Interviewer: The target is an archaeal flavin prenyltransferase, UbiX: MKKVILAITGASGAIYGIRLLHELKRAGCTVYLIISDNAKKIIEHETEYTIKEIVSMADEFFDEGDTFSKVASGSFQYDAAIIAPCSLKTLGAIANGYAHNLITRMAVCAFKEEKKLILVPRETPLDLISIRNMMRAKLNGAVILPAMPAFYYHPKSIDDLVKYIVGKILDIIGIEHSLVNRWEGK

The starting design is a 70-residue minibinder: GVELDVDAIDDDEEFVRALKEYIKDDTQGKYPDRLDRLDKIAQAAKANGKKITAASAADLADIVVWYLNQ

Predicted complex (target, then binder):
Amino acid sequence: MKKVILAITGASGAIYGIRLLHELKRAGCTVYLIISDNAKKIIEHETEYTIKEIVSMADEFFDEGDTFSKVASGSFQYDAAIIAPCSLKTLGAIANGYAHNLITRMAVCAFKEEKKLILVPRETPLDLISIRNMMRAKLNGAVILPAMPAFYYHPKSIDDLVKYIVGKILDIIGIEHSLVNRWEGK
Amino acid sequence: GVELDVDAIDDDEEFVRALKEYIKDDTQGKYPDRLDRLDKIAQAAKANGKKITAASAADLADIVVWYLNQ
């Protein structure tokens, strides 16, 4: 059974994080959920979910202002941390070691403890500052997985596109799934 | 291998050229079309006072996203 920290931050595409939460629970994971204040607003604008519904899906929920929570401790044991979507604000903070809330403290701690940290940036357009920050975070050891789904499997719905990104995340953390067909050179 | 020190590079042309060499080394030169695109972005930045243009930023983002998904 895997233990996963999932943070949802203030970028469009909250459904990436919500669908990932569903799939992590279906796979039998223990999920420690953080939702940024800005993400709560985006969830209410973009989806039919309430914050209460999303929180009820997780095993534990932590407020982003609660910076002394166990998920930010170097002694806290978990298998992976995912920030999906990862706002450019959150990316910039993490890339530069600015640990000002629970999410950024958790991420900086993951660098120090050499934990698997996956950042899923989502923004259009990208500017050079954000590109530099993505490379900086990658060079510090994060997996950077932009939310830019492929189309080679002929997606028929928005959910198909979301499942592609979620499936890539599950692959990285070593969870078996059948969400999308894999590219094998056809 | 080739190192990329993001903190040491302040102008956009130098950054794109350093990024090209980092990607070239990491991919063993297998993707010359993408390396050529990075060269063109660096040349455009040079012609633009060593600042990347909005159009070049979009091209650069496409290449970096491709590289990150390798």
């Amino acid at each position: 059974m895997k233990k996963v920290i999932l943070a949802i931050t203030g970028a469009s595409g909250a459904i990436y994080g919500i669908r990932l939460l569903h799939e992590l629970k279906r796979a039998g994971c223990t999920v420690y959920l953080i939702i940024s204040d800005n993400a709560k607003k985006i969830i209410e604008h973009e989806t039919e979910y309430t914050i209460k519904e999303i929180v009820s899906m997780a095993d534990e929920f932590f407020d982003e202002g609660d910076t002394f929570s166990k998920v930010a401790s170097g002694s806290f044991q978990y298998d992976a941390a995912i920030i999906a979507p990862c706002s450019l604000k959150t990316l910039g903070a993490i890339a530069n070691g600015y640990a000002h809330n629970l999410i950024t403290r958790m991420a900086v701690c993951a660098f120090k403890e050499e934990k698997k940290l996956i950042l899923v940036p989502r923004e259009t357009p990208l500017d050079l500052i954000s590109i530099r920050n993505m490379m900086r975070a990658k060079l510090n050891g994060a997996v950077i997985l932009p939310a830019m789904p492929a189309f080679y499997y002929h997606p028929k719905s928005i959910d198909d596109l979301v499942k592609y990104i979620v499936g890539k995340i599950l692959d990285i953390i070593g969870i078996e799934h059948s969400l999308v067909n894999r590219w094998e050179g056809k | 291998g080739v190192e990329l020190d993001v903190d040491a590079i302040d102008d956009d042309e130098e950054f794109v050229r350093a990024l090209k060499e980092y990607i070239k080394d990491d991919t063993q030169g297998k993707y010359p079309d993408r390396l050529d695109r990075l060269d063109k972005i660096a040349q455009a930045a040079k012609a633009n006072g060593k600042k990347i243009t909005a159009a070049s930023a979009a091209d650069l983002a496409d290449i970096v996203v491709w590289y990150l998904n390798q």

Where do they meet?

Designer: At a largely hydrophobic target surface including Leu128, Ile131, Met134, Met135 and Pro146, bordered by Arg132, Arg136 and Lys138. The binder covers it mainly with its opening loop and helices 1 and 3. Residues numbered above 70 are always the target's. Every structure and effect described here is computed, not measured.

Interviewer: Would you keep the L68F variant or drop it?

Designer: Keep it; predicted binding improves. In helix 3, Leu68 lies against Met134, Lys138 and Ile144. Phenylalanine retains those and adds Met135 and Pro146, suggesting that the ring fills this patch better. Elsewhere, Ala61 and Val64 give up some contact, while Leu4 reaches Met135 and Asn69's backbone hydrogen-bonds to Lys168. This becomes the incumbent, the design that further changes build on.

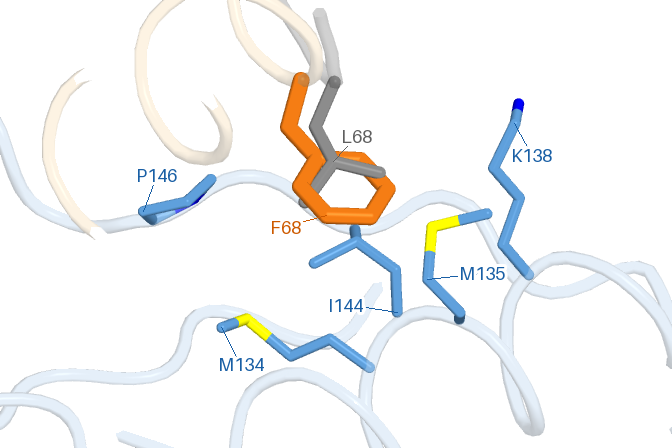
L68F beside Met134, Met135, Lys138, Ile144 and Pro146, with the old side chain gray, the new one orange and target residues blue. Throughout, dashed lines are the polar contacts of just the one model drawn; the text follows the consensus of the predictions, so the two can differ.

Interviewer: Would F15E lose grip on the target?

Designer: Yes, its predicted grip loosens greatly. Phe15, in helix 1, nestles among Leu128, Ile131 and Arg132, and with glutamate the binder cannot be placed reliably. Burying a charge probably costs more than pairing with Arg132 could repay.

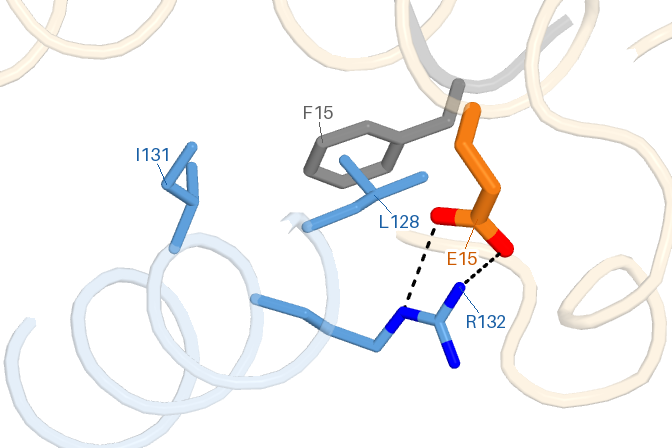
F15E beside target Leu128, Ile131 and Arg132.

Interviewer: Is N69Q a stronger binder than the incumbent, or a weaker one?

Designer: A stronger one, as modelled, so it carries forward. At the end of helix 3, the backbone hydrogen bond to Lys168 gives way to one from glutamine to Met148's backbone. The extra methylene plausibly brings the amide within reach.

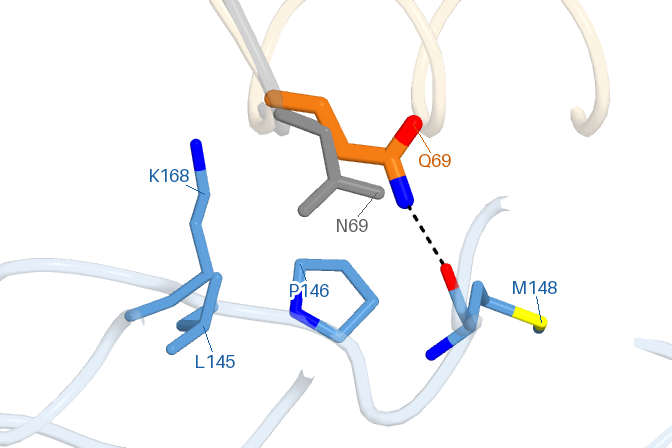
N69Q beside target Leu145, Pro146, Met148 and Lys168.

Interviewer: Keep G29D or drop it?

Designer: Drop it; predicted binding suffers. Neither residue at this loop position consistently touches the target, so contacts don't explain the loss.

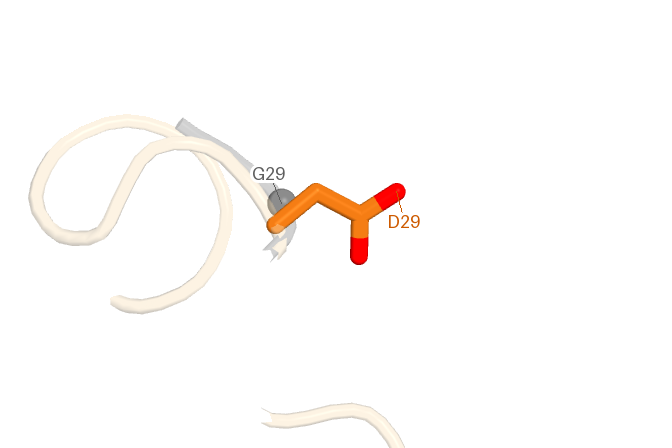
G29D, with no target residue close enough to draw.

Interviewer: Would V6E/D12Q/F68W loosen the grip?

Designer: Yes, severely in the prediction, leaving no dependable binding arrangement. In the incumbent, Val6 in the opening loop rests against Arg132 and Arg136, Asp12 in helix 1 meets Leu128, and Phe68 occupies its patch. Tryptophan may be too bulky there, but any of these changes could be responsible.

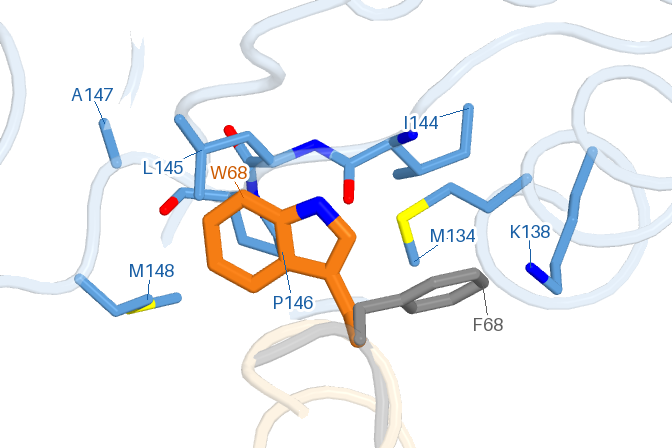
F68W laid onto the earlier design's pose, near target Met134, Lys138, Ile144 and Pro146.

Interviewer: Which describes I41L, stronger or weaker?

Designer: Weaker, by prediction. Both side chains sit in helix 2 without lasting target contact, so the interface offers no explanation.

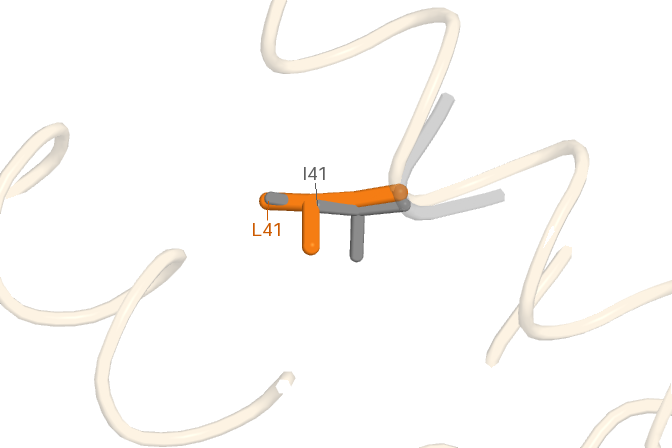
I41L, with no target residue in drawing range.

Interviewer: Would you keep F15W?

Designer: No; computed binding suffers badly. Tryptophan keeps Arg132 but trades Leu128 and Ile131 for Met135. Although Ala61 regains Ile131, Val6 no longer rests against Arg132, nor Asp12 against Leu128. The larger ring seems to fit poorly despite being aromatic.

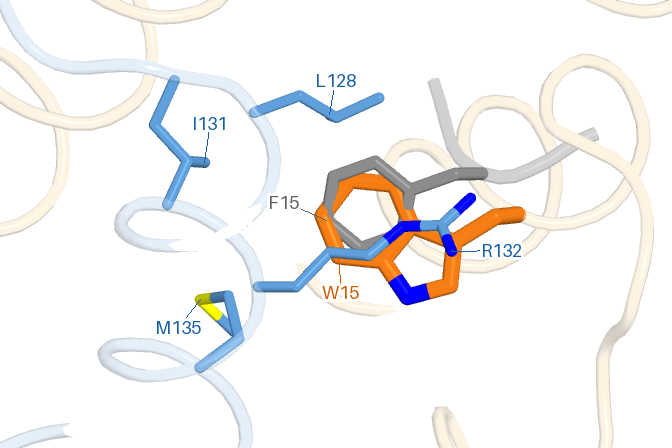
F15W beside target Leu128, Ile131, Arg132 and Met135.

Interviewer: If F68I were made, would it lose grip?

Designer: Yes, a large loss is expected. Phenylalanine spans the patch from Met135 to Pro146, whereas with isoleucine the binder's placement becomes uncertain. Since leucine is accommodated in the starting design, branching next to the backbone may matter as well as size.

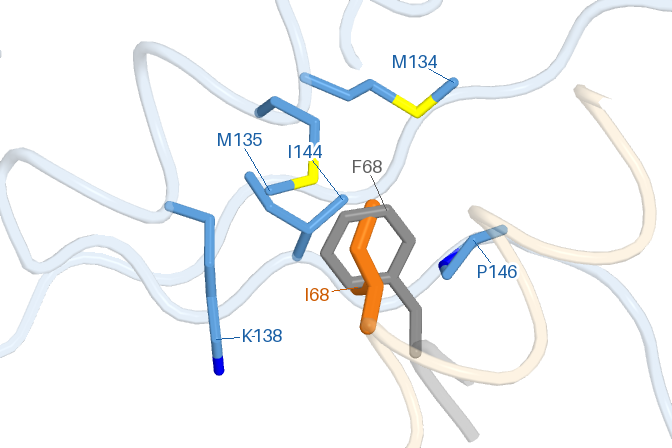
F68I beside target Met134, Met135, Lys138, Ile144 and Pro146.

Interviewer: Is K51V/A57M stronger or weaker than the incumbent?

Designer: Stronger in the prediction, and both changes stay. Loop position 51 has no regular target partner before or after. In helix 3, Ala57 has none either, but methionine reaches Asp127 and Leu128. That added packing is the likelier cause, though neither change appears alone.

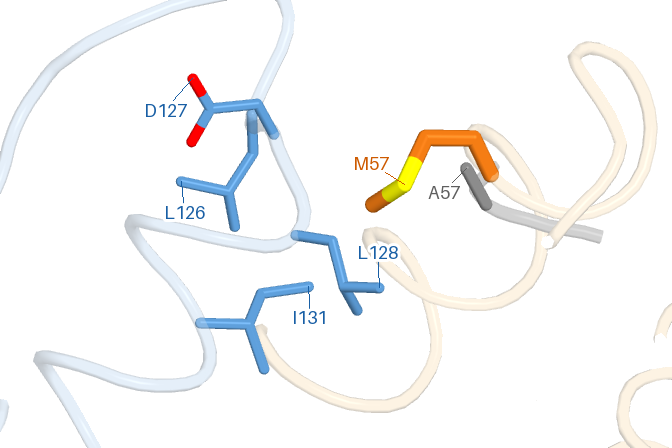
A57M beside target Leu126, Asp127, Leu128 and Ile131.

Interviewer: Keep or drop L4V/I9V/I52V?

Designer: Drop it; modelled binding falls sharply. All three are loop positions. Valine at 4 loses leucine's contact with Met135 and Leu139, position 9 goes from a backbone hydrogen bond with Arg132 to grazing it, and Val6 loses both arginines. Firmer contact of Val52 with Leu128, and of Asp7 with Arg136, apparently cannot make up for this.

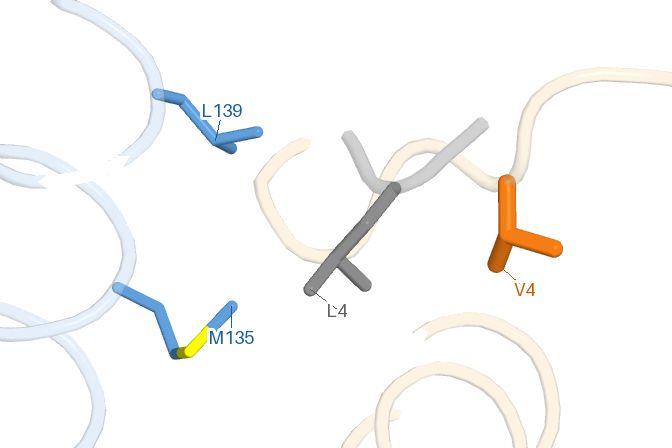
L4V beside target Met135 and Leu139.

Interviewer: Would Q28S lose grip?

Designer: Yes, its computed grip is far looser, with no trustworthy placement. Gln28 is a loop residue with no sustained target contact, so the cause is unclear.

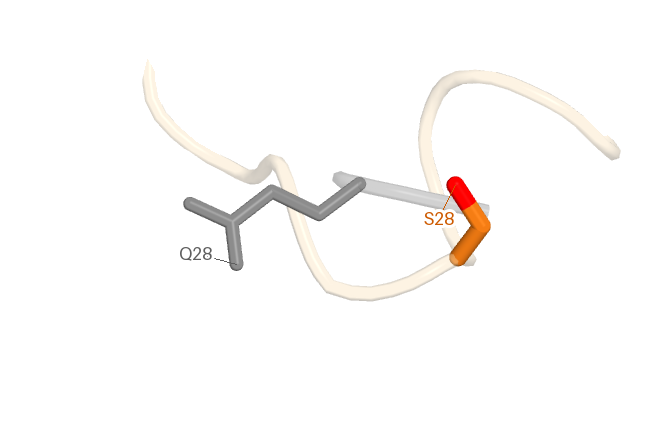
Q28S laid onto the earlier design's pose, with no target residue near enough to draw.

Interviewer: Is D12T/L19E/A61S stronger or weaker?

Designer: Far weaker, as predicted, and where it sits is unresolved. In the incumbent, Asp12 meets Leu128, Leu19 in helix 1 meets Met135, and Ala61 in helix 3 meets Leu126. Making the last two polar plausibly spoils hydrophobic packing, but the effects can't be separated.

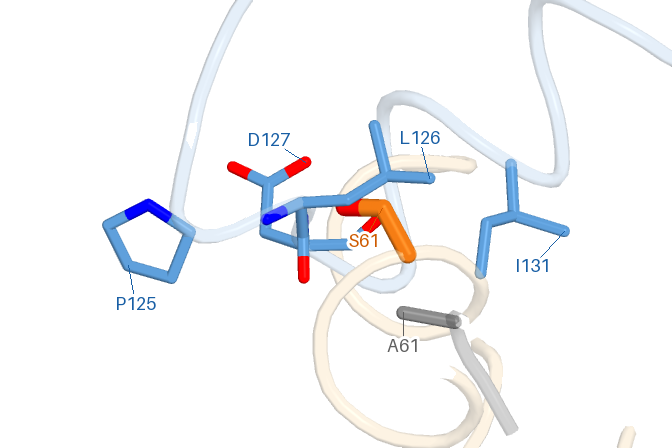
A61S laid onto the earlier design's pose, near target Pro125, Leu126, Asp127 and Ile131.

Interviewer: Does I9T/F15S/F68R stay or go?

Designer: It goes; predicted binding deteriorates greatly, and no convincing complex emerges. It replaces Ile9, whose backbone bonds to Arg132, and both interface phenylalanines. Serine is small and polar, and arginine brings positive charge near Lys138, so both look ill suited to these hydrophobic patches.

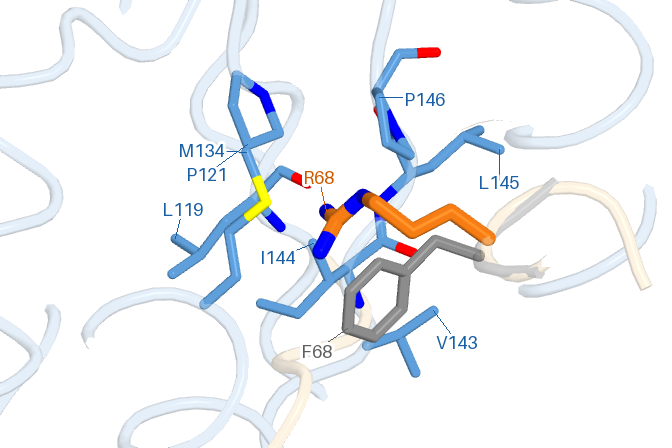
F68R laid onto the earlier design's pose, near target Met134, Ile144 and Pro146.

Interviewer: Would I9S/M57W loosen the hold?

Designer: Yes, the expected hold is much weaker. Ile9's bond to Arg132 and Met57's contacts with Asp127 and Leu128 give way to an uncertain arrangement. Serine might make the loop too mobile, or rigid tryptophan might crowd a spot that suits flexible methionine.

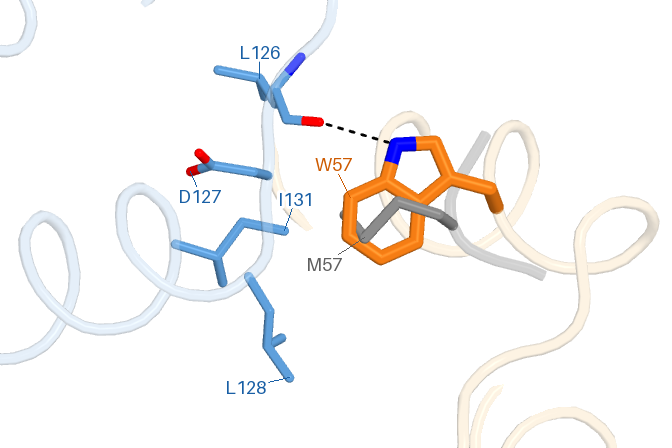
M57W beside target Leu126, Asp127, Leu128 and Ile131.

Interviewer: Which describes R17K/D25S/L38I, stronger or weaker?

Designer: Stronger, as computed, making it the incumbent. Positions 17 and 25 in helix 1 and 38 in helix 2 lack persistent target contact before and after. Elsewhere, Trp66 gains Tyr152 while Tyr67 eases away from Lys138. The benefit seems indirect and can't be assigned to one change.

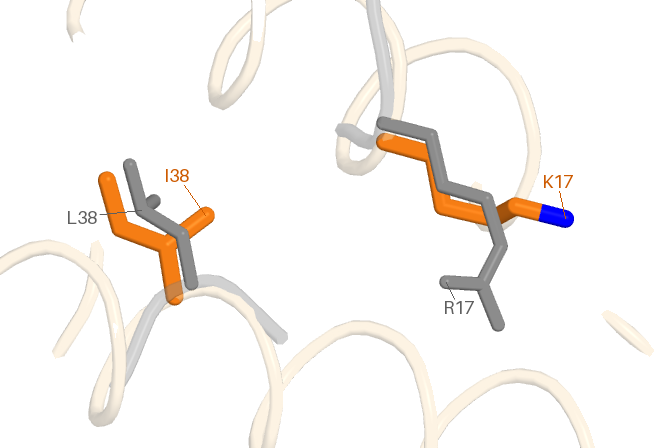
R17K and L38I, with no target residue close enough to show.

Interviewer: Would you keep A55D or drop it?

Designer: Drop it; modelled binding suffers. Neither alanine nor aspartate at this helix 3 position steadily engages the target, leaving the result unexplained.

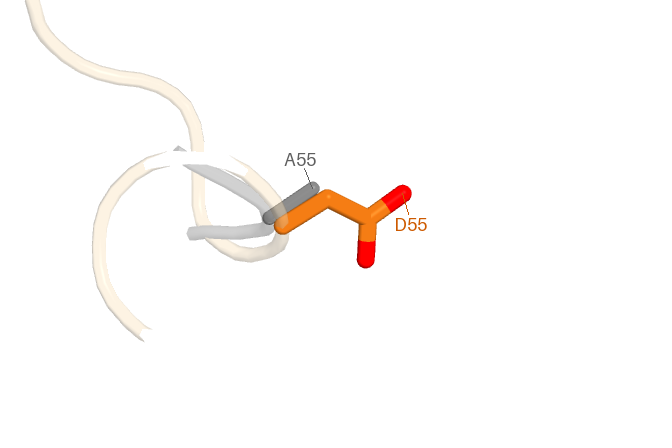
A55D, with no target residue in drawing range.

Interviewer: Would L4K/D7Q/F15Q lose grip?

Designer: Yes, heavily in the prediction, with no reliable fit. The incumbent has Leu4 against Met135, Asp7 in a salt bridge with Arg136, and Phe15 among Leu128, Ile131 and Arg132. Losing either hydrophobic side chain, or the charge pair, could contribute.

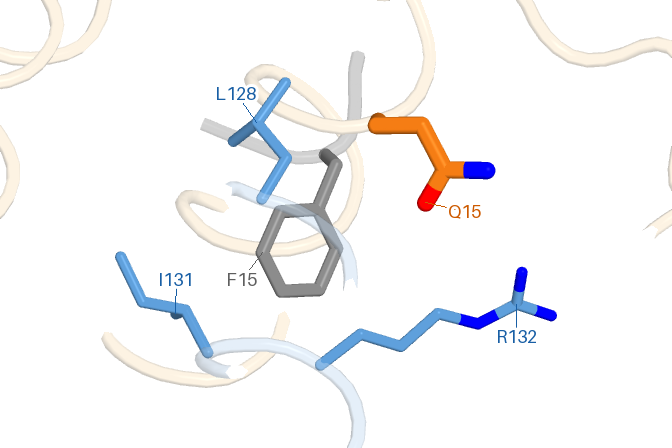
F15Q beside target Leu128, Ile131 and Arg132.

Interviewer: Is D26E/Y67F stronger or weaker than the incumbent?

Designer: Weaker, by prediction. Position 26 in helix 1 has no consistent target partner either way. In helix 3, Tyr67's light touch on Lys138 disappears with phenylalanine, and Val6 loses its packing against Arg132. The hydroxyl may help, but D26E could equally be the cause.

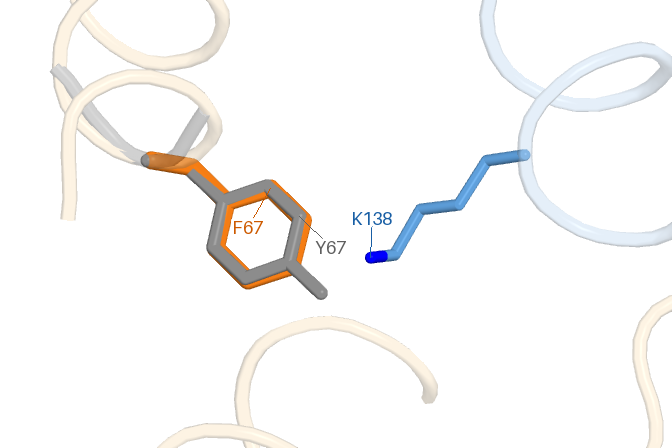
Y67F beside target Lys138.

Interviewer: Which design is best overall?

Designer: The one carrying R17K/D25S/L38I/K51V/A57M/L68F/N69Q, predicted to bind far better than the start. In its confidently modelled interface, Gln69 hydrogen-bonds to the backbones of Pro146 and Met148, to Tyr152 and, through its own backbone, to Lys168.

Its sequence is: GVELDVDAIDDDEEFVKALKEYIKSDTQGKYPDRLDRIDKIAQAAKANGKVITAASMADLADIVVWYFQQ

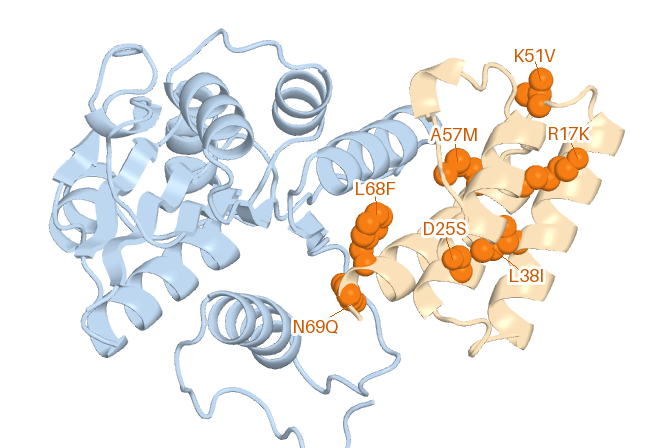
The final complex, with the target pale blue, the binder pale orange and side chains that differ from the start as orange spheres.

Interviewer: What does this target want from a binder?

Designer: The predictions favor two phenylalanine anchors: Phe15 against Leu128, Ile131 and Arg132, and Phe68 on the patch around Met134 and Ile144. Around them they favor nonpolar side chains: Leu4 and Leu19 at Met135, Ala61 at Leu126, and probably a long, flexible Met57 at Leu128. At the edges, the best design has glutamine at 69 reaching the target's backbone, Asp7 paired with Arg136, and the backbones of Val6 and Ile9 bonded to Arg132.

They argue against glutamate or tryptophan at 15 and isoleucine at 68. Less certainly, because those changes come in groups, they disfavor tryptophan at 57 or 68, shorter side chains in the opening loop, and polar replacements on the hydrophobic face. Positions away from the target move predicted binding in both directions, so they shouldn't be assumed free to change.